Engineer: The target is a bacterial helix-turn-helix transcriptional regulator, and the binder is an 86-residue minibinder.

Target sequence: MSKPIPRECSIADALDLVGERWTLLVVRELSHGVRRFDQIVRNTGTSRDILTVRLRKLEAVGAVRRELYSTRPPRYEYHLTPAGAELCDVLITLMQWGDKHLNPEDPPLRWQHSCGNTLEPEVVCRHCGEKAREGAHSPSGRGALTEPVRVGES

Starting binder: GPIARLRELAAEKEVLFEQVEDLDRRIAASSDGGEAARLRARRDAVYDEIDVIHHQVYDTYGELEAESPAAYQDYLERNFGPALYQ

Structure prediction before any mutation:
């Protein structure tokens, strides 16, 4: 019996952090300026216990930080760090996909952009401006496939 | 130790949620806007106390994980099970 070898992948590494639905929805709330624990619970629908676990995991990797706003008793607000804020581009792209394929008649949220139009993001190669997925080829590095997975062995 | 502390915090939180449920029932039964506003202010104060407990849970999880990552993971699985990974 052959043994599958998992391909090394930064997407897989990111999913270890954000692979549960609630984690990215927590990031969404923080990106909208919602910082209080109880408000995040209400807006995401997750339990307080799960939210505590998610926030600790996000803090441990440097995506979120706590800020003390009351001392008697100690109380905290939660903020995205610059690293965590970069996940907002992921959220915007994910929202666009969800709007197009899951809510085509009535998307639940729209953003305006400073250009005067409703925001319509596109992922491009910054060197040439072409759509990233249309021009991407020739993967390299330790995550590139060196040998196909044997058919029928998965 | 941290597990005993987590159980104490869970018990304190349960009492506070019972108070929230009582206040929610009283708000729903109130026909006086001033009374309802006072009851909502009291409920908000109870939620603030629940938030304090969750900040203590946050820190106590950190203590448990520092003692034993395996004990922390076991605690989460025993108390949350599949919900932890959904």
């Amino acid at each position: 019996m052959s043994k599958p070898i998992p391909r090394e992948c930064s997407i897989a590494d990111a999913l270890d952090l954000v692979g549960e639905r609630w984690t990215l929805l927590v990031v969404r709330e923080l990106s909208h300026g919602v910082r209080r624990f109880d408000q995040i619970v209400r807006n995401t629908g997750t339990s307080r216990d799960i939210l505590t676990v998610r926030l600790r995991k996000l803090e441990a990797v440097g995506a979120v930080r706590r800020e003390l706003y009351s001392t008697r008793p100690p109380r905290y607000e939660y903020h995205l760090t610059p690293a965590g804020a970069e996940l907002c581009d992921v959220l915007i792209t994910l929202m666009q996909w969800g709007d197009k394929h899951l809510n085509p008649e009535d998307p639940p949220l729209r953003w305006q952009h400073s250009c005067g139009n409703t925001l319509e993001p596109e992922v491009v190669c910054r060197h040439c401006g072409e759509k990233a997925r249309e021009g991407a080829h020739s993967p390299s590095g330790r995550g590139a496939l060196t040998e196909p997975v044997r058919v029928g062995e998965s | 130790g941290p597990i005993a502390r987590l159980r104490e915090l869970a018990a304190e939180k349960e009492v506070l949620f019972e108070q929230v449920e009582d206040l929610d029932r009283r708000i729903a039964a109130s026909s006086d806007g001033g009374e309802a506003a006072r009851l909502r202010a009291r409920r908000d104060a109870v939620y603030d106390e629940i938030d304090v407990i969750h900040h203590q849970v946050y820190d106590t999880y950190g203590e448990l994980e520092a003692e034993s990552p395996a004990a922390y993971q076991d605690y989460l699985e025993r108390n949350f099970g599949p919900a932890l990974y959904q």

What does the site look like?

Analyst: It includes the target's helical residues F37, D38 and much of R48 to E59, strand residues R66, R75, Y76 and Y78, and nearby loops. The binder meets it mainly through helix 2. All structures and binding changes here are computed, not measured.

Engineer: The first step is D51E. In helix 2, D51 rests against the target's F37, near the like-charged D38.

Analyst: The predicted effect is positive, and this becomes the baseline. E51 keeps the F37 contact and hydrogen-bonds to the D38 backbone. Its extra reach probably allows that, although the like charges remain close.

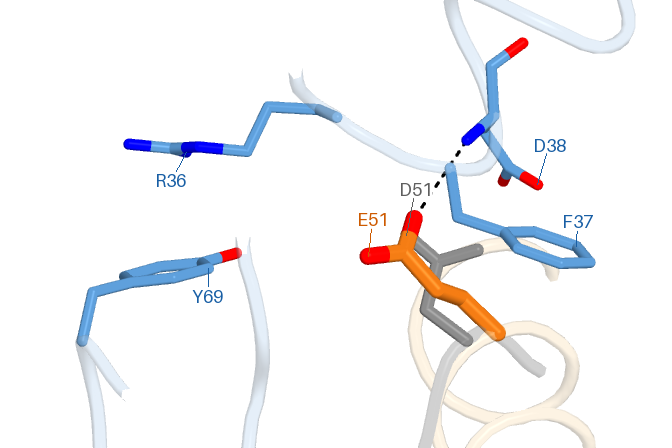
D51E near the target's F37 and D38, with the old side chain gray, the new one orange and target residues blue. In every panel, a dashed line is a polar contact in that particular model; only those that persist from model to model count as bonds in the text.

Engineer: What about L76V? This helix 3 leucine sits against the target's V53.

Analyst: Computed binding goes down, so leucine stays. Valine still touches V53, but being shorter, it may fill the space less well.

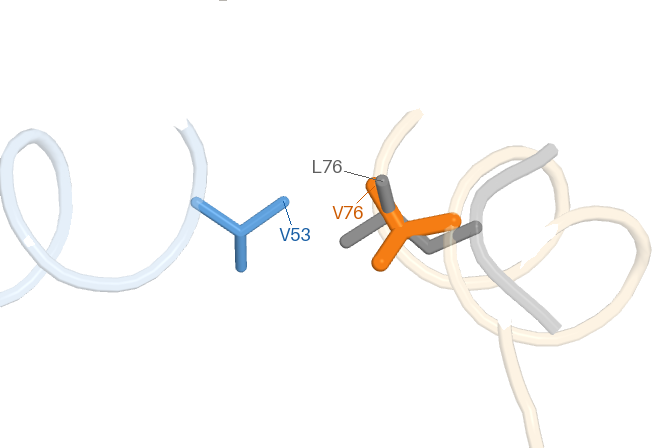
L76V beside the target's V53.

Engineer: Next come D59L, Y72W and L84E. D59 forms a salt bridge with the target's R66, Y72 hydrogen-bonds to its R56, and the backbone of loop residue L84 bonds to its R54.

Analyst: A predicted loss, and the baseline stands. L59 only grazes R66, W72 hardly reaches the target's V53, and E84 has no lasting contact. The vanished polar links may explain it, but no single mutation can be blamed.

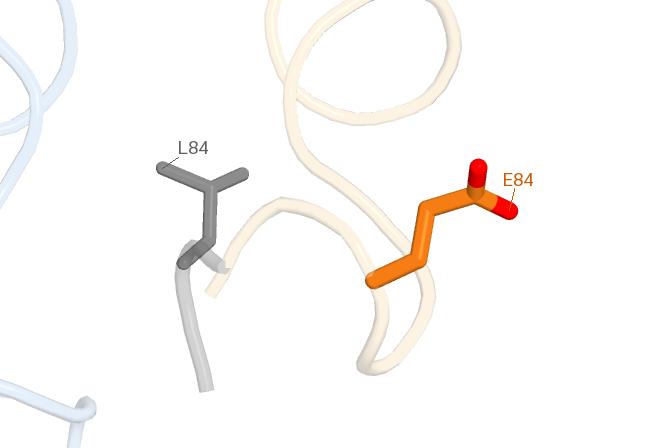
L84E, with the old binder laid onto the new pose and no target residue close enough to draw.

Engineer: And Y47Q with L84K? Y47 in helix 2 lies against the target's R48, and L84 has that backbone bond to R54.

Analyst: Predicted binding is much weaker, so both are dropped. Q47 just brushes the target's D38 and R48, and K84 its R21. The binder's H54 also loses its hold on the target's D49 and T52, suggesting the disturbance spreads.

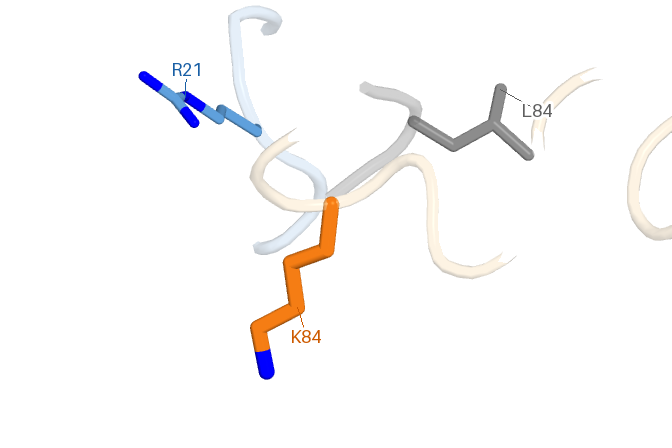
L84K near the target's R21, with the old binder laid onto the new pose.

Engineer: E65R reverses a charge in helix 2, where E65 pairs with the target's R56.

Analyst: That is a large predicted loss, and E65 stays. The salt bridge goes, as do hydrogen bonds from the binder's Y58 and Y72 to the target's E59 and R56. A positive charge facing R56 probably unsettles the neighborhood.

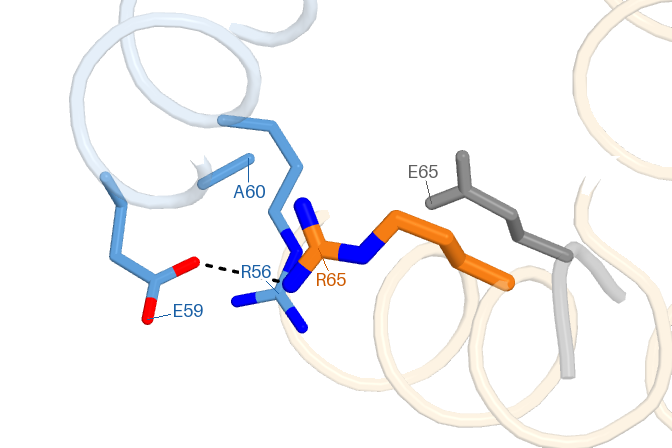
E65R with the target's R56, E59 and A60.

Engineer: What if D59N neutralizes the binder's partner for the target's R66?

Analyst: Computed binding is about unchanged, and the baseline keeps D59. Asparagine hydrogen-bonds to R66, so a polar group of this size seems sufficient without the charge.

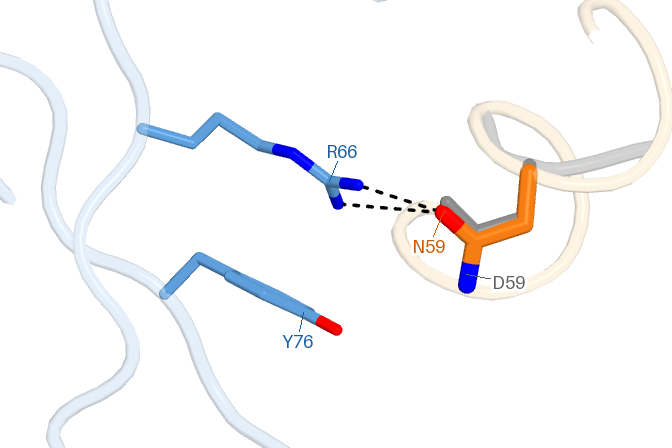
D59N near the target's R66 and Y76.

Engineer: Now F17L, E51R and Q86G. F17 in helix 1 grazes the target's R48, E51 contacts its F37 and D38, and terminal Q86 bonds to its R21, backbone to backbone.

Analyst: This is a far poorer predicted binder and is discarded. The variant has no reliable pose, so contacts cannot explain the result.

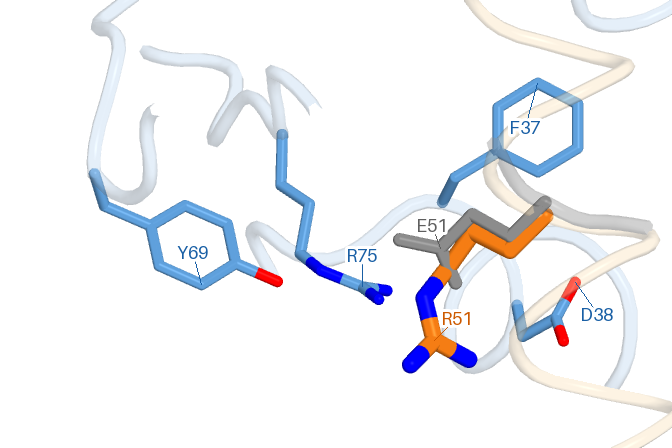
E51R near the target's F37, D38 and R75, with the variant laid onto the earlier design's pose.

Engineer: How about H55W and G62D, both in helix 2? H55 lies against the target's R75, Y76 and Y78, hydrogen-bonding to Y78 and the Y76 backbone. G62 hardly touches its R56.

Analyst: Computed binding goes down sharply, and neither is kept. W55 contacts the target's R66, Y76 and Y78 without histidine's hydrogen bonds. D62 gains a salt bridge to R56, but the binder's E51 and H54 lose packing. The bulky ring may be displacing the helix, though its effect is not isolated.

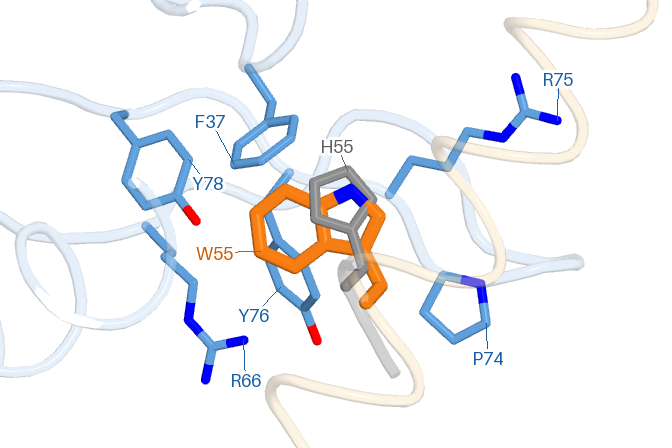
H55W among the target's R66, R75, Y76 and Y78.

Engineer: The next step combines K13Y, H55Q and D59F. K13 in helix 1 pairs with the target's D49, H55 bonds to its Y76 and Y78, and D59 pairs with its R66.

Analyst: The predicted effect is negative, leaving the baseline in place. Y13 leans on the target's R48, Q55 hydrogen-bonds to R66 and Y78, and F59 finds no stable partner. These contacts apparently cannot replace the lost salt bridges and the Y76 backbone bond.

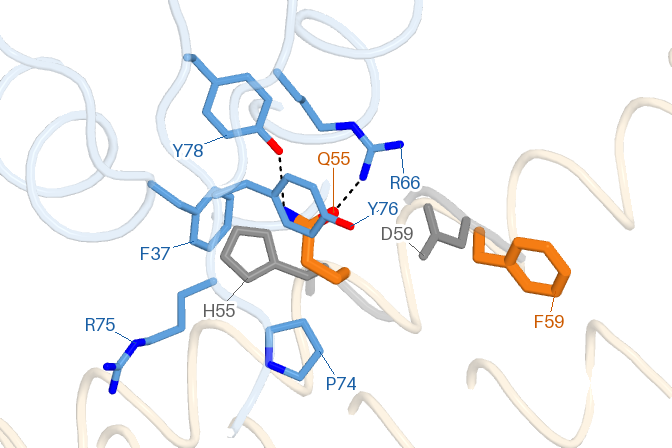
H55Q and D59F near the target's R66, Y76 and Y78.

Engineer: Then H55L, Y58D and G62E? H55 and G62 sit as before. Y58, in helix 2, spans the target's T52, L55, R56, E59, R66 and Y78, and hydrogen-bonds to that E59.

Analyst: Predicted binding is far weaker, and the set is rejected. The pose is too uncertain to interpret, though losing such a well-surrounded ring is a plausible contributor.

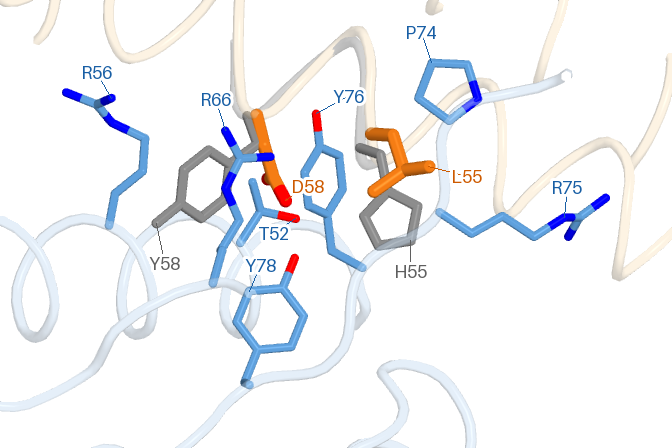
Y58D and H55L near the target's T52, R56 and Y78, with the variant laid onto the earlier design's pose.

Engineer: E65A trims the side chain that pairs with the target's R56.

Analyst: A predicted loss, so glutamate remains. Alanine scarcely reaches R56. Removal costs less than reversal did, which fits an attraction whose absence hurts and a repulsion that hurts more.

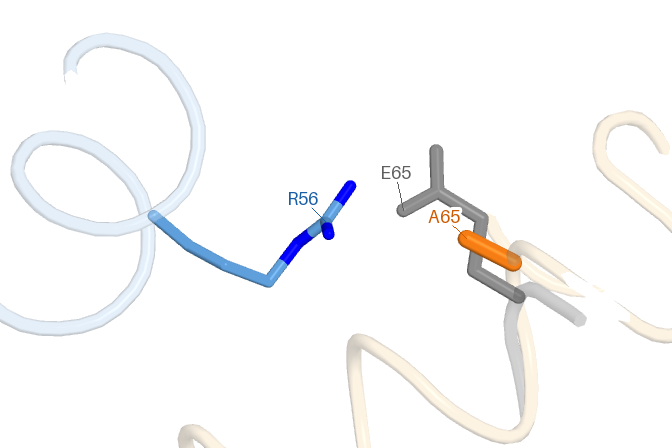
E65A beside the target's R56.

Engineer: What of H54N, Y58F and D59H? H54 in helix 2 touches the target's F37, R48 and D49 and hydrogen-bonds to its T52. Y58 bonds to the target's E59, and D59 to its R66.

Analyst: The predicted effect is strongly negative, and none carries forward. With no dependable pose, the cost cannot be assigned, even to tyrosine's missing hydroxyl.

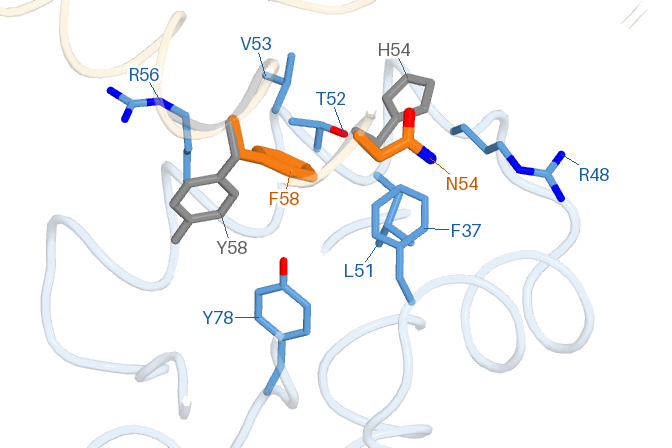
Y58F and H54N near the target's F37, T52 and R56, with the variant laid onto the earlier design's pose.

Engineer: D59E and L76F enlarge the binder residues that meet the target's R66 and V53, respectively.

Analyst: Computed binding falls steeply, so the baseline holds. Crowding is possible, but the binder's placement is uncertain and offers no explanation.

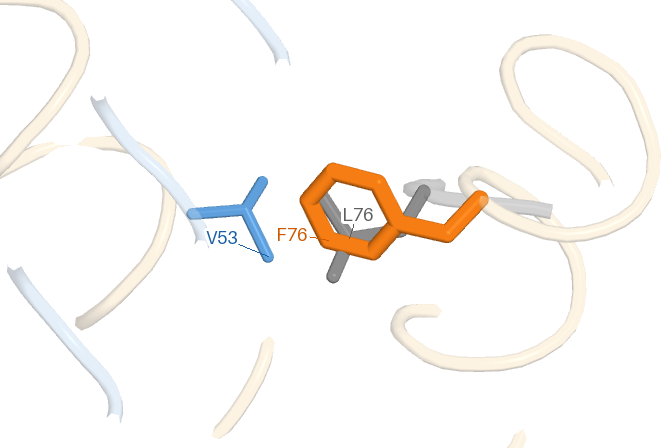
L76F beside the target's V53.

Engineer: Next are K13R and V52L. K13 pairs with the target's D49, and V52 in helix 2 touches its P73.

Analyst: A predicted gain, and the pair enters the baseline. R13 keeps the salt bridge, while L52 reaches both P73 and the target's R75. The binder's F17 and I50 settle against the target's R48 as Y47 and H54 leave it. Fuller packing may help, but the mutations share the credit.

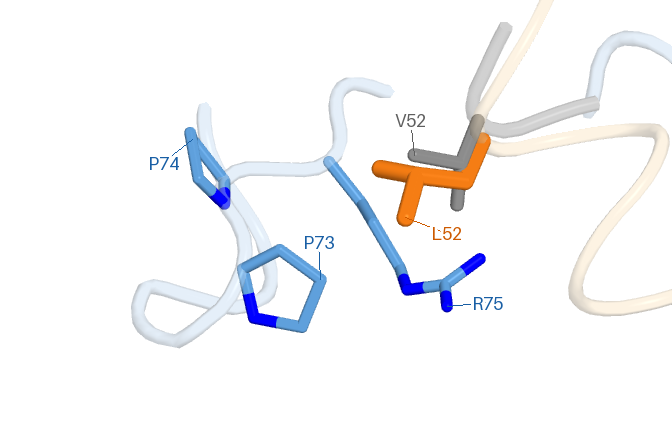
V52L with the target's P73, P74 and R75.

Engineer: And Y61F, F80I and L84V? Y61 in helix 2 touches the target's T52 and R56, F80 in helix 3 its D49 and I50, and L84 bonds through its backbone to R54.

Analyst: Predicted binding is stronger, making this the new baseline. Those contacts persist, and F61 and V84 both add packing against the target's V53. Together they may enclose that greasy side chain better, even though the binder's Y72 loses its bond to R56.

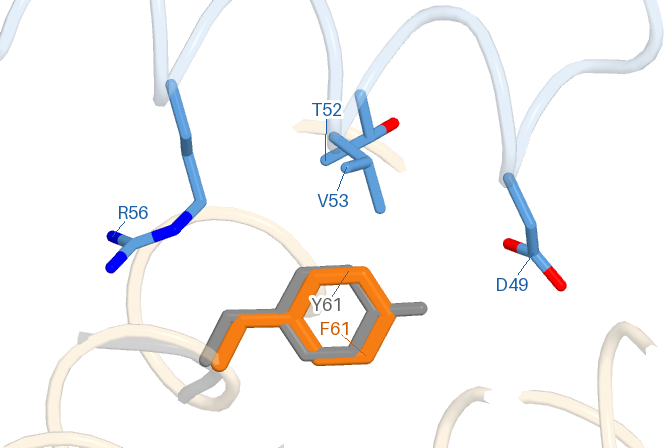
Y61F with the target's D49, T52, V53 and R56.

Engineer: What about Y47K with E51M? Y47 now only skims the target's D38 and R48, and E51's remaining feature is its nearness to the like-charged D38.

Analyst: It is a much poorer predicted binder and is set aside. M51 rests on the target's F37 and D38, but K47 holds nothing steadily. The binder's D48, I50 and L52 lose contacts with the target's R75 or R48. A more positive binder may suit these arginines badly.

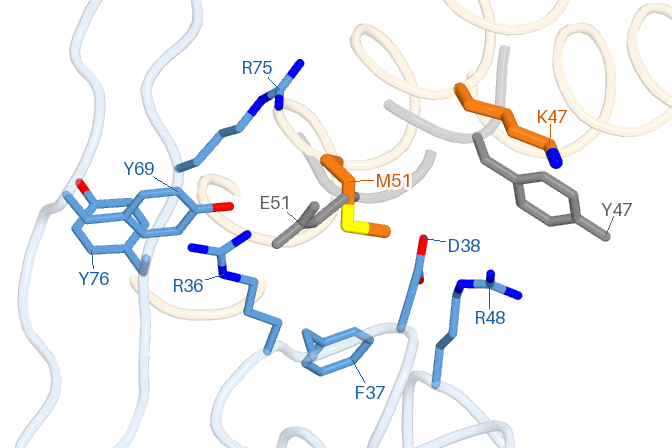
E51M and Y47K near the target's F37, D38, R48 and R75.

Engineer: Now H54I alone. H54 currently lies against the target's F37 and T52, hydrogen-bonding to T52 and Y78.

Analyst: A large predicted loss, so histidine stays. Isoleucine touches the target's F37 and R48 but cannot make those hydrogen bonds. This spot seems to need more than hydrophobic bulk.

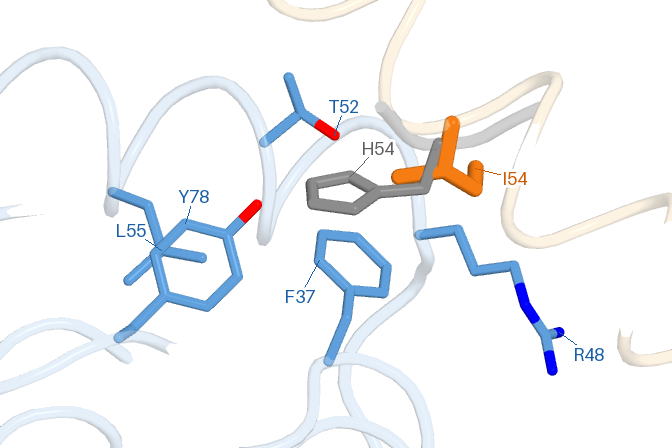
H54I among the target's F37, R48, T52 and Y78.

Engineer: How do F17L, L52S and Y72E fare? F17 rests on the target's R48, L52 on its P73 and R75, and Y72 in helix 3 brushes its V53 and R56.

Analyst: Computed binding goes far down, and the baseline is retained. L17 and S52 hardly reach their partners, and the binder's V84 leaves V53. E72 forms a salt bridge with R56, apparently too little to offset the lost packing.

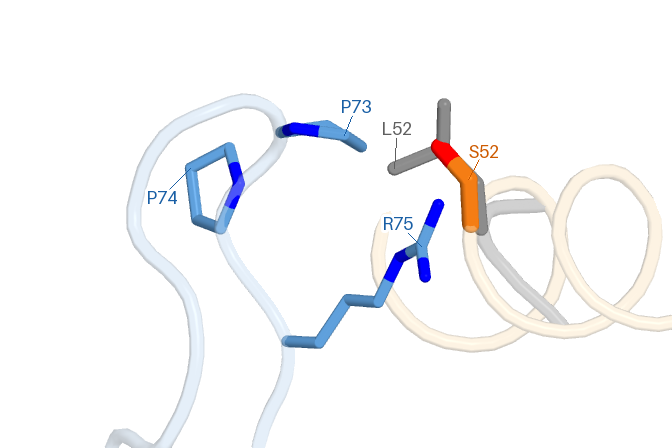
L52S with the target's P73, P74 and R75.

Engineer: And H55I? H55 now touches the target's R75 and Y76 and bonds to the Y76 backbone.

Analyst: Predicted binding is weaker, so H55 remains. Isoleucine keeps only the Y76 packing, and the missing hydrogen bond and R75 contact are likely causes.

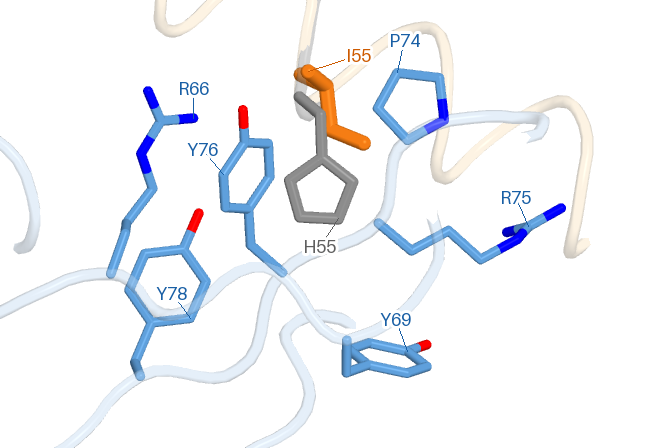
H55I near the target's R75, Y76 and Y78.

Engineer: Which design comes out best overall?

Analyst: The one carrying K13R, D51E, V52L, Y61F, F80I and L84V. It is a far better predicted binder than the start, with a confidently modelled interface.

Final binder: GPIARLRELAAEREVLFEQVEDLDRRIAASSDGGEAARLRARRDAVYDEIELIHHQVYDTFGELEAESPAAYQDYLERNIGPAVYQ

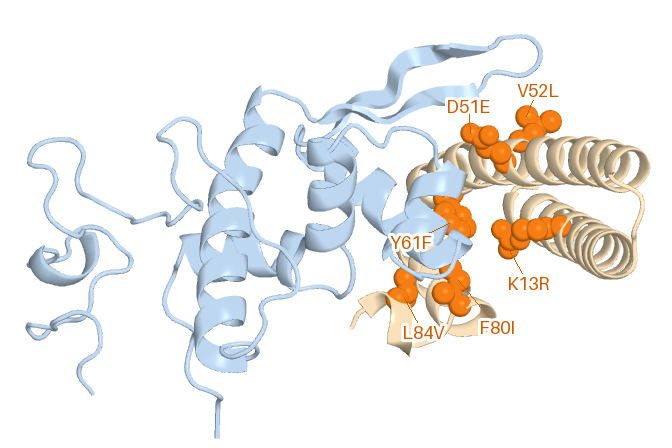
The whole final complex, with the target pale blue, the binder pale orange and side chains that differ from the start as orange spheres.

Engineer: So what does this target want from a binder?

Analyst: The predictions favor a helix 2 that combines packing with polar bonds. That means histidines at binder positions 54 and 55 for the target's T52, Y78 and Y76 backbone, glutamate at 65 for its R56, and aspartate or asparagine at 59 for its R66. Glutamate beats aspartate at 51. The binder's Y58 has broad contacts and D48 pairs with the target's R75, though neither is tested alone.

Around that core, they favor leucine at 76 and, on evidence from combined mutations, F61 and V84, all against the target's V53. The best design also has L52 by the target's P73, I80 by its I50, and R13 paired with its D49. They disfavor hydrophobic replacements for the histidines, a positive charge facing R56, and new salt bridges that come at the expense of existing packing.